Shaping a nanobody to the surface of ribosomal protein bS16

A protein surface that mixes charged and nonpolar side chains poses a double problem. A binder must cover the nonpolar groups closely, yet any charge or polar group that it shields from water needs a new partner. The site considered here, where helices, strands and a loop meet, is of this kind. It belongs to bS16, a protein of the bacterial small ribosomal subunit, and the binder is a nanobody (VHH). Nothing here is measured: the structures are predicted, and every effect on binding is computed from the modelled interface.

The target sequence is MMLAIRLMRMGAKKRPSYRIVVKEKLSKRDGACLENLGFYNPTRNPAELRLDGERAQYWLERGAQPTETVRRLIKVNQKTQAHEATDAAAADETITPASA

The starting nanobody sequence is EVQLVESGGGVVQPGGSLRLSCAASGFDFSYYQMYWYRQAAGIERELIASIDFLGFTKYVKSVKGRFTISRDNSENTMYLQMNSLRAEDTGLYYCAKDKSDIPVRTGSSGPLYLYWGQGTLVTVSS

Computed backbone of the complex, before any changes:
Amino acid sequence: MMLAIRLMRMGAKKRPSYRIVVKEKLSKRDGACLENLGFYNPTRNPAELRLDGERAQYWLERGAQPTETVRRLIKVNQKTQAHEATDAAAADETITPASA
Amino acid sequence: EVQLVESGGGVVQPGGSLRLSCAASGFDFSYYQMYWYRQAAGIERELIASIDFLGFTKYVKSVKGRFTISRDNSENTMYLQMNSLRAEDTGLYYCAKDKSDIPVRTGSSGPLYLYWGQGTLVTVSS
Repeated sequence: MMLAIRLMRMGAKKRPSYRIVVKEKLSKRDGACLENLGFYNPTRNPAELRLDGERAQYWLERGAQPTETVRRLIKVNQKTQAHEATDAAAADETITPASA
Repeated sequence: EVQLVESGGGVVQPGGSLRLSCAASGFDFSYYQMYWYRQAAGIERELIASIDFLGFTKYVKSVKGRFTISRDNSENTMYLQMNSLRAEDTGLYYCAKDKSDIPVRTGSSGPLYLYWGQGTLVTVSS
């Protein structure tokens, strides 16, 4: 009925990771996970994100409410996908600034 | 063109505090992970802290609990608050950004290449 897209904390205390899930908004403890859309692992450098954008869009169109954090993850995923599609042929033209 | 400008370095006594800033331009700052590195004499540059686009932070053991990385996306600026400074913290401090235009990893990624700033010198001495 009222659906949310939110992070579900996984992993150990010093190695946190998160699933990105669709759940009923009011049943945080008892609500079934309707779908796992991917994961977010902030312990990587850079942070790792896997997000099924098509499935996320499917649930958004059906009224699922993303948390602010998930909203940003969806946006970053779109930017990353666009860059990966066009970035493959890029030559390295940039020189690292000098350092002592 | 990516530009990173560190500031806030100086001379401070042991136990003192400094706040470093990194002004960033030439990219959409709010979507990228940012890093602080430092280099002491005779040592390779070492990563000391990072902060991702959601504000999650990581620290190496030698600074955890004493240093705090933060970011202000509206000012395109990253900070490093350094407390309880020690002589071993002396060195040149750099902010860094991944040269890739990939804001986050999406599985297997290539090697990490970084843009660097010029650095700001921190000296902890009496």

Residues are numbered sequentially along each chain, not by an antibody scheme, and the nanobody's variable loops are called CDR1, CDR2 and CDR3. Each variant is made from the best design so far and compared with it. That is initially the starting design, which cannot be placed reliably on the target, so none of its residues has an assignable contact.

The first variant, D52K, reverses a charge in CDR2, at an aspartate with no known partner. Assuming the binder acquires D52K, the complex is predicted to be less stable. The placement remains uncertain, so contacts cannot show whether the positive charge or the longer side chain is responsible.

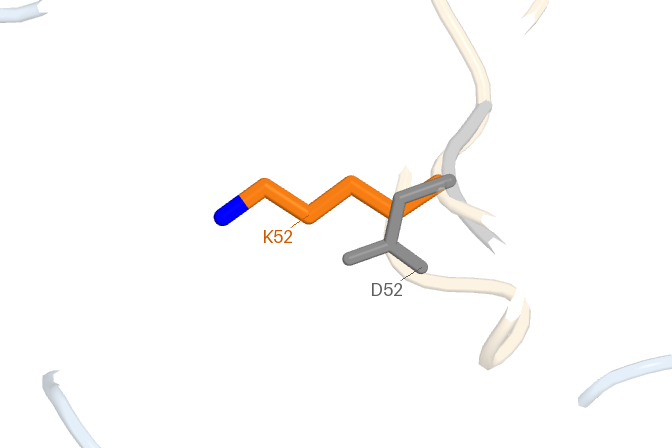
D52K, with the old binder laid onto the new pose, the old side chain gray and the new one orange; target residues, blue in close-ups, are here too distant to draw. Each close-up shows one of several predicted models, with close polar atoms joined by dashes; some don't hold up in repeat predictions, and the text doesn't count them.

L54D puts a carboxylate in place of a nearby CDR2 leucine. What it produces is weaker predicted binding, again without a settled pose. Aspartate is costly to remove from water and would be a poor substitute if the leucine normally lies against a nonpolar surface.

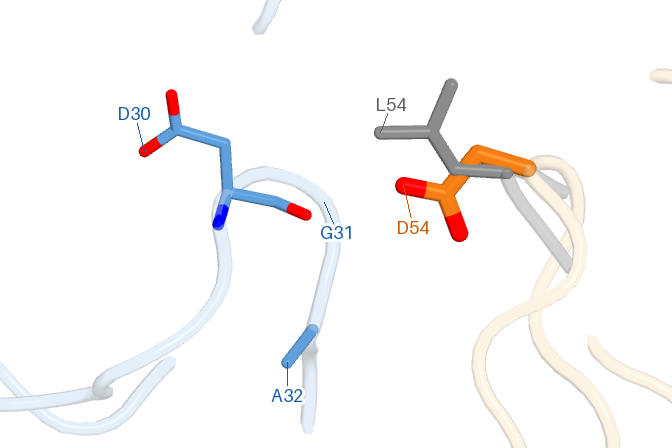
L54D with target D30, G31 and A32, the old binder laid onto the new pose.

V104I enlarges a CDR3 valine by one methylene group. With it, the modelled hold on the target is about the same, and valine is retained. No dependable pose emerges, but the similarity of these branched, nonpolar side chains may explain the tolerance.

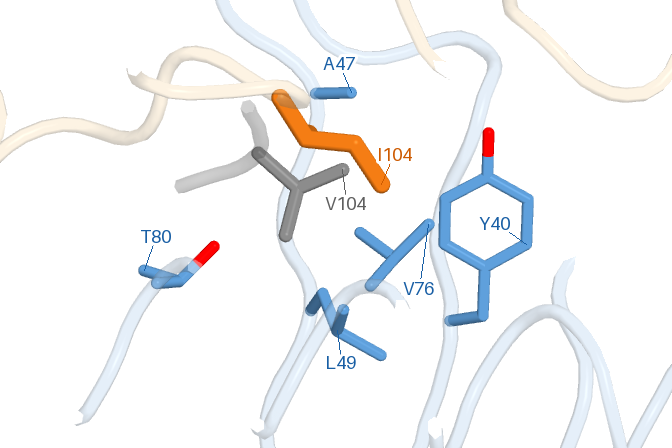
V104I with target Y40, A47, L49, V76 and T80.

S30L+Q33V replaces two polar CDR1 residues with hydrocarbon side chains. Set against the best design so far, the variant is at a disadvantage in predicted binding. Its contacts are unresolved; lost hydrogen bonding is a possible cause, though neither substitution can be singled out.

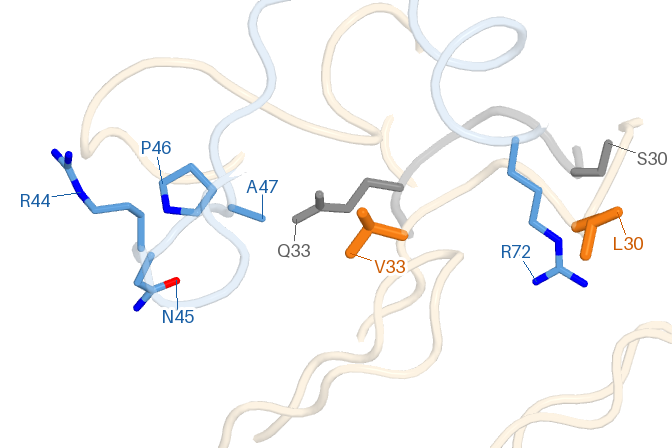
S30L+Q33V with target R44, N45, P46, A47 and R72.

F53P exchanges a CDR2 phenylalanine for proline. If the binder takes this substitution, the complex is expected to lose stability. There is no reliable geometry to inspect, but proline removes both an aromatic ring and a backbone hydrogen bond donor, and it may also distort the loop.

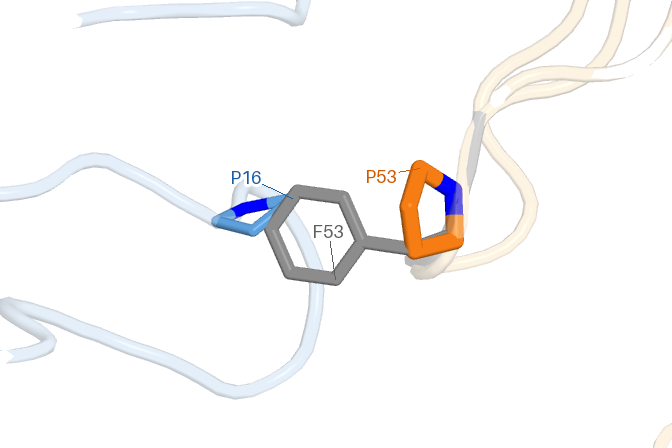
F53P with target P16, the old binder laid onto the new pose.

P103N replaces a CDR3 proline with a more flexible, polar residue. The result is weaker computed binding, with the pose still undetermined. Proline may help by restraining this long loop or by offering a compact nonpolar surface, and asparagine would do neither.

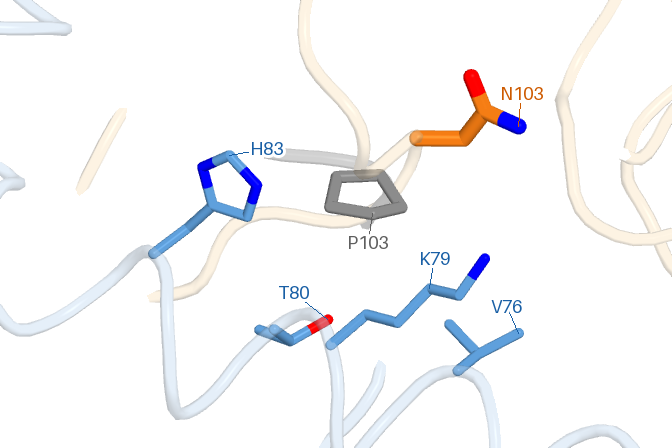
P103N with target V76, K79, T80 and H83.

Y31N trades a CDR1 tyrosine for a small amide. With Y31N, the binder's predicted hold loosens. No partners can be assigned to the asparagine, and loss of the broad aromatic face is only a plausible explanation.

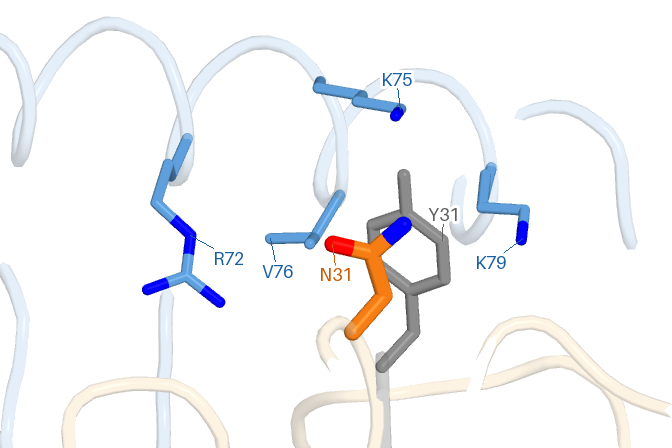
Y31N with target R72, K75, V76 and K79.

Q33I+T106E makes the CDR1 glutamine nonpolar and turns a CDR3 threonine into an acid. In computed binding, the advantage goes to the best design so far. The variant has no trustworthy pose. Like S30L+Q33V it removes the amide of Q33, but in both cases the companion substitution could be responsible.

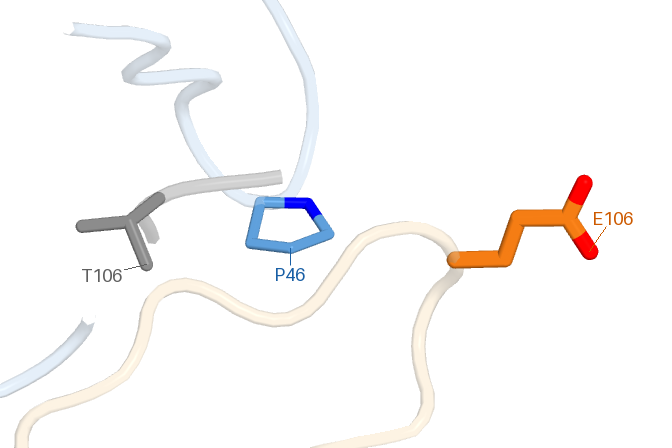
T106E with target P46, the old binder laid onto the new pose.

D52Y gives the CDR2 aspartate position a large, neutral ring. Assuming this change, the modelled complex is less stable, and its arrangement stays unclear. Since lysine and tyrosine both fare poorly here, positive charge alone seems an insufficient explanation; the small size or acidity of aspartate may matter.

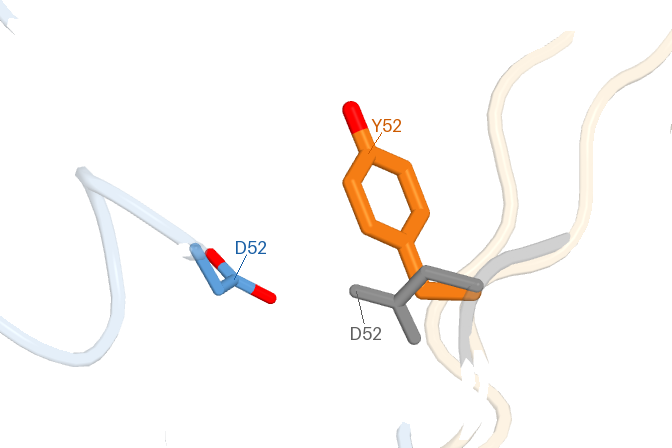
Binder substitution D52Y with the target's own D52, the old binder laid onto the new pose.

D52F+V104S places phenylalanine at the same position and makes the CDR3 valine small and polar. The pair produces weaker predicted binding and no interpretable contacts. This agrees with a preference for aspartate at binder position 52, although the loss of valine may also contribute.

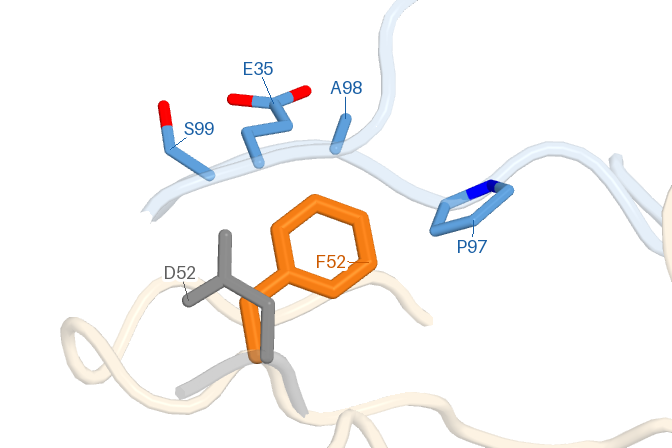
D52F with target E35, P97, A98 and S99, the old binder laid onto the new pose.

L54Y replaces the CDR2 leucine with a larger aromatic residue. With it, the computed grip on the target slackens. The pose is doubtful, but taken with L54D the result suggests that this position prefers a nonpolar side chain of moderate size.

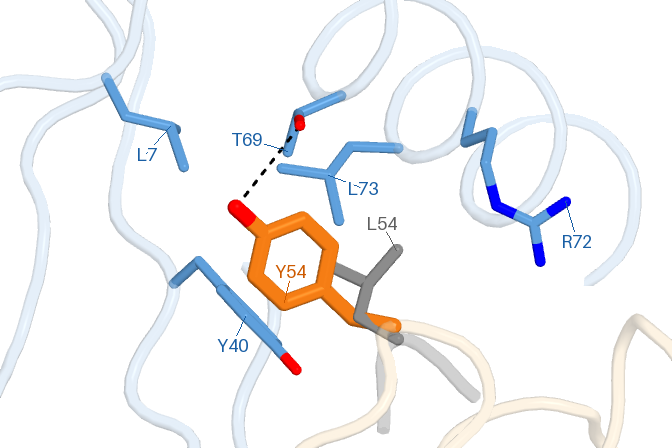
L54Y with target L7, Y40, T69, R72 and L73.

D52F+R105I swaps a CDR2 acid and a CDR3 base for hydrophobic residues. The comparison of predicted binding favors the best design so far. Without a secure placement the contacts offer no explanation, and because D52 changes too, the result says little about R105 alone.

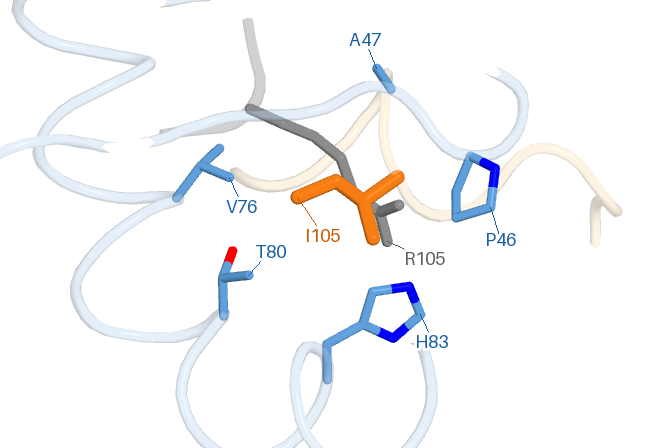
R105I with target P46, A47, V76, T80 and H83, the old binder laid onto the new pose.

Y31K substitutes a flexible, positively charged chain for the CDR1 tyrosine. Should the binder acquire it, a less stable complex is predicted. Its contacts cannot be specified, but lysine and asparagine both lack the ring, which points tentatively to aromatic packing as the useful property.

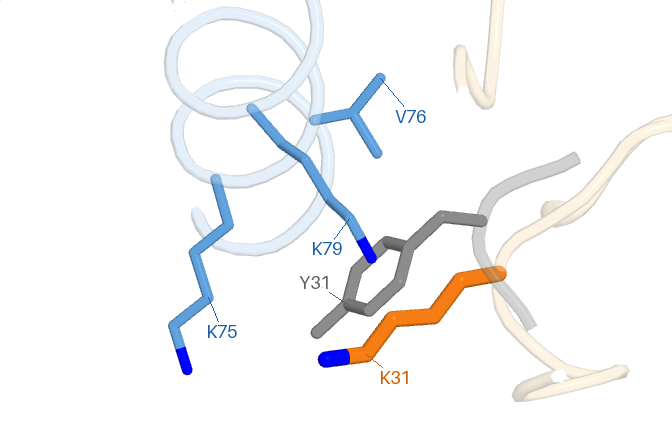
Y31K with target K75, V76 and K79.

S109D introduces a negative charge at a CDR3 serine whose surroundings are undefined. What it produces is tighter predicted binding, and it is carried forward. The nanobody now adopts a credible pose, yet D109 makes no persistent contact with the target. Direct contacts therefore do not explain the gain, which might reflect loop shape or a longer-range attraction to basic target residues.

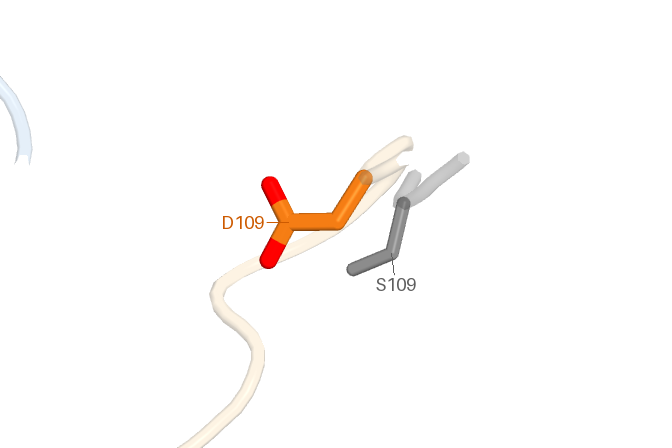
S109D, with no target residue near enough to be drawn.

K58G+T106K alters CDR2 and CDR3 together. In the best design so far, binder K58 hydrogen bonds to the backbone of target P42 and R44 and rests against T43, while binder T106 hydrogen bonds to target E84. With both substitutions, the predicted hold loosens, and they are discarded. The pose also becomes unreliable again. Removing these polar attachments is a likely cause, although the share of each substitution is unknown.

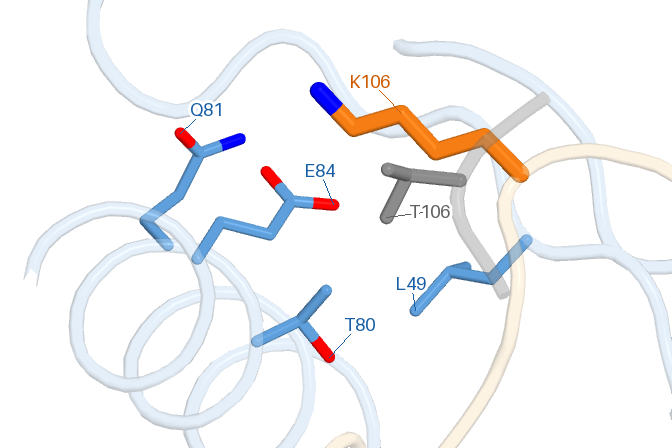
T106K with target L49, T80, Q81 and E84.

K58Q+I102K changes the same loop-binding lysine to glutamine and puts a lysine in place of CDR3 I102, which lies against target T80 and H83. Against the best design so far, the variant has the advantage in predicted binding, and both substitutions join S109D. Q58 keeps the hydrogen bond to the backbone of target P42 and the packing against T43, though not the bond to R44. K102 still covers target T80 and H83, and it also reaches E84 and forms a salt bridge with it. Elsewhere, binder Y35 gains a hydrogen bond to target N45. Lysine plausibly suits this helix because its hydrocarbon stem can pack as isoleucine does while its tip meets an acid, but neither substitution is tested alone.

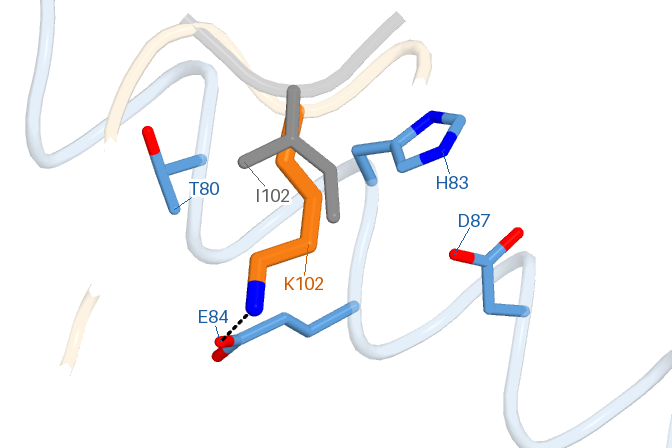
I102K with target T80, H83, E84 and D87.

G110R adds a long, basic side chain at a CDR3 glycine that has no lasting contact with the target. Assuming the binder acquires G110R, the complex is predicted to be more stable, and the substitution is kept. The arginine itself only grazes target P46. The clearer changes lie elsewhere: binder D109 now forms a salt bridge with target R44, and the salt bridge of binder K102 moves from target E84 to D87. The benefit may thus be indirect, with the replacement of a flexible glycine favoring a loop shape that pairs these charges better.

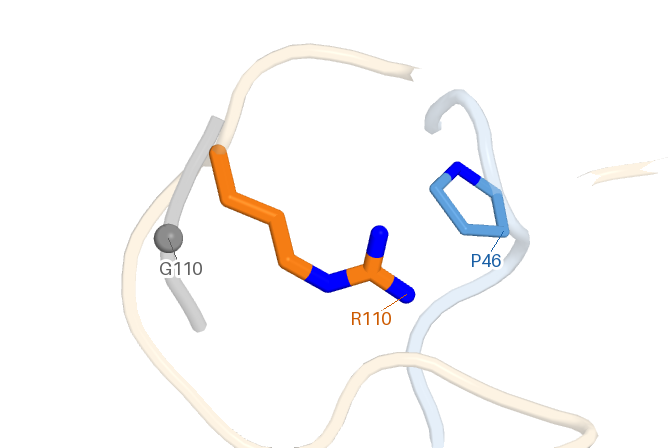
G110R with target P46.

Q33W puts a bulky indole in place of the CDR1 glutamine, which hydrogen bonds to target N45 and the backbone of A47 while lying against P46. It produces much weaker predicted binding, and glutamine stays. The tryptophan contacts target R44, P46 and A47 but makes neither hydrogen bond. New interactions appear between binder F53 and target Y40, binder D101 and target H83, and binder R105 and target E48, without making up the loss. This target loop seems to need a slender polar partner more than added nonpolar surface, a reading consistent with the earlier pairs containing Q33V and Q33I.

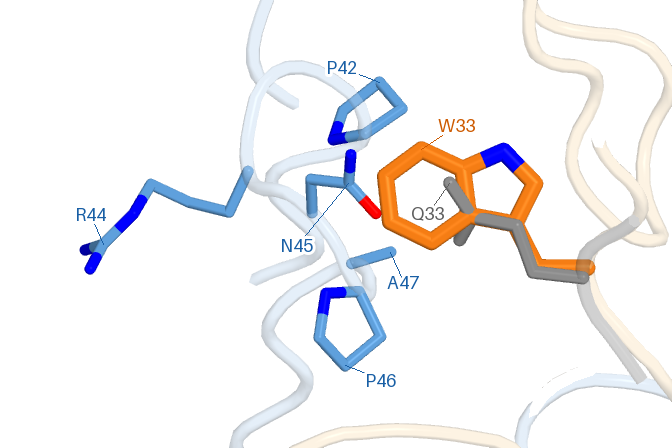
Q33W with target P42, R44, N45, P46 and A47.

Y32L+R110I places aliphatic side chains at two peripheral positions: Y32 in CDR1 just brushes target H83, and R110 in CDR3 just brushes target P46. With this pair, the modelled hold loosens greatly, and neither is adopted. Neither new residue keeps a steady contact. Binder D101 loses its packing against target H83, while binder K102 regains a salt bridge with target E84. Such modest changes hardly account for so large a loss, so one or both of the replaced residues may support the conformation of the binding loops.

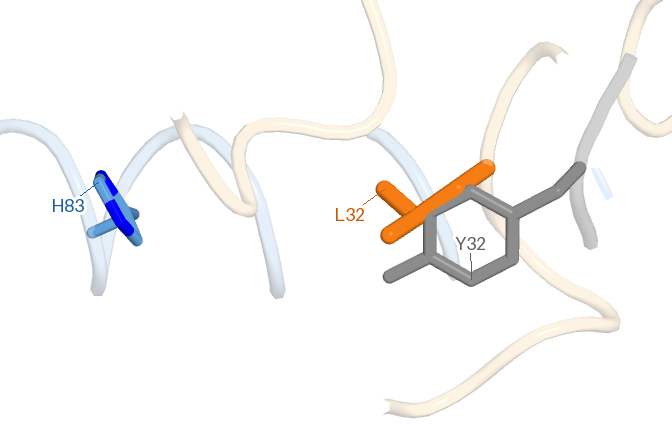
Y32L with target H83.

The best design overall is K58Q+I102K+S109D+G110R. Its predicted binding is far better than that of the starting nanobody, although the modelled interface carries only moderate confidence.

Its sequence is EVQLVESGGGVVQPGGSLRLSCAASGFDFSYYQMYWYRQAAGIERELIASIDFLGFTQYVKSVKGRFTISRDNSENTMYLQMNSLRAEDTGLYYCAKDKSDKPVRTGSDRPLYLYWGQGTLVTVSS

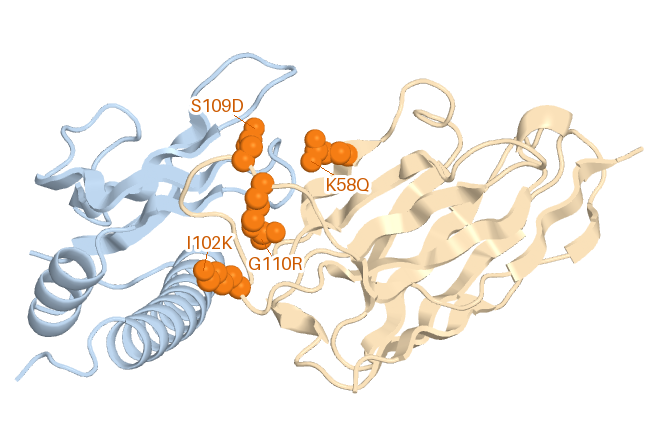
The whole final complex, with the target pale blue, the binder pale orange and the side chains that differ from the start shown as orange spheres.

The predictions favor a binder that covers the nonpolar parts of this site with well-fitted side chains. In the final model, binder Y31 lies against target K75, V76 and K79, binder F53 against target R72, L73 and V76, and binder L54 against target Y40, T69, R72 and L73. Binder F56 extends the packing to target Y18, Y40 and P42, while P103 and V104 of CDR3 both meet target V76 and T80. In hindsight, these contacts suggest why rings are preferred at binder positions 31 and 53, leucine at 54 and proline at 103, with either valine or isoleucine serving at 104.

Along the target's loop and strands, the predictions favor hydrogen bonding. Binder Q33 engages target N45 and A47, Q58 engages the backbone of target P42, and binder R105 pairs backbone to backbone with target A47 and L49. Binder D52 hydrogen bonds to target Y40, which may be why every variant replacing it falls behind. Around these contacts, charges are matched: binder D28 with target K79, binder K102 with target D87, and binder D109 with target R44, the last appearing once arginine occupies position 110. Binder D101 and T106 add hydrogen bonds to target H83 and E84, respectively.

The predictions argue against hydrophobic replacements at binder position 33, larger residues at 52, proline at 53, and an acid or a bulky ring at 54. They also counsel against removing the hydrogen bonding groups at 58 and 106 together, or treating Y32 and R110 as jointly dispensable because they touch the target so lightly.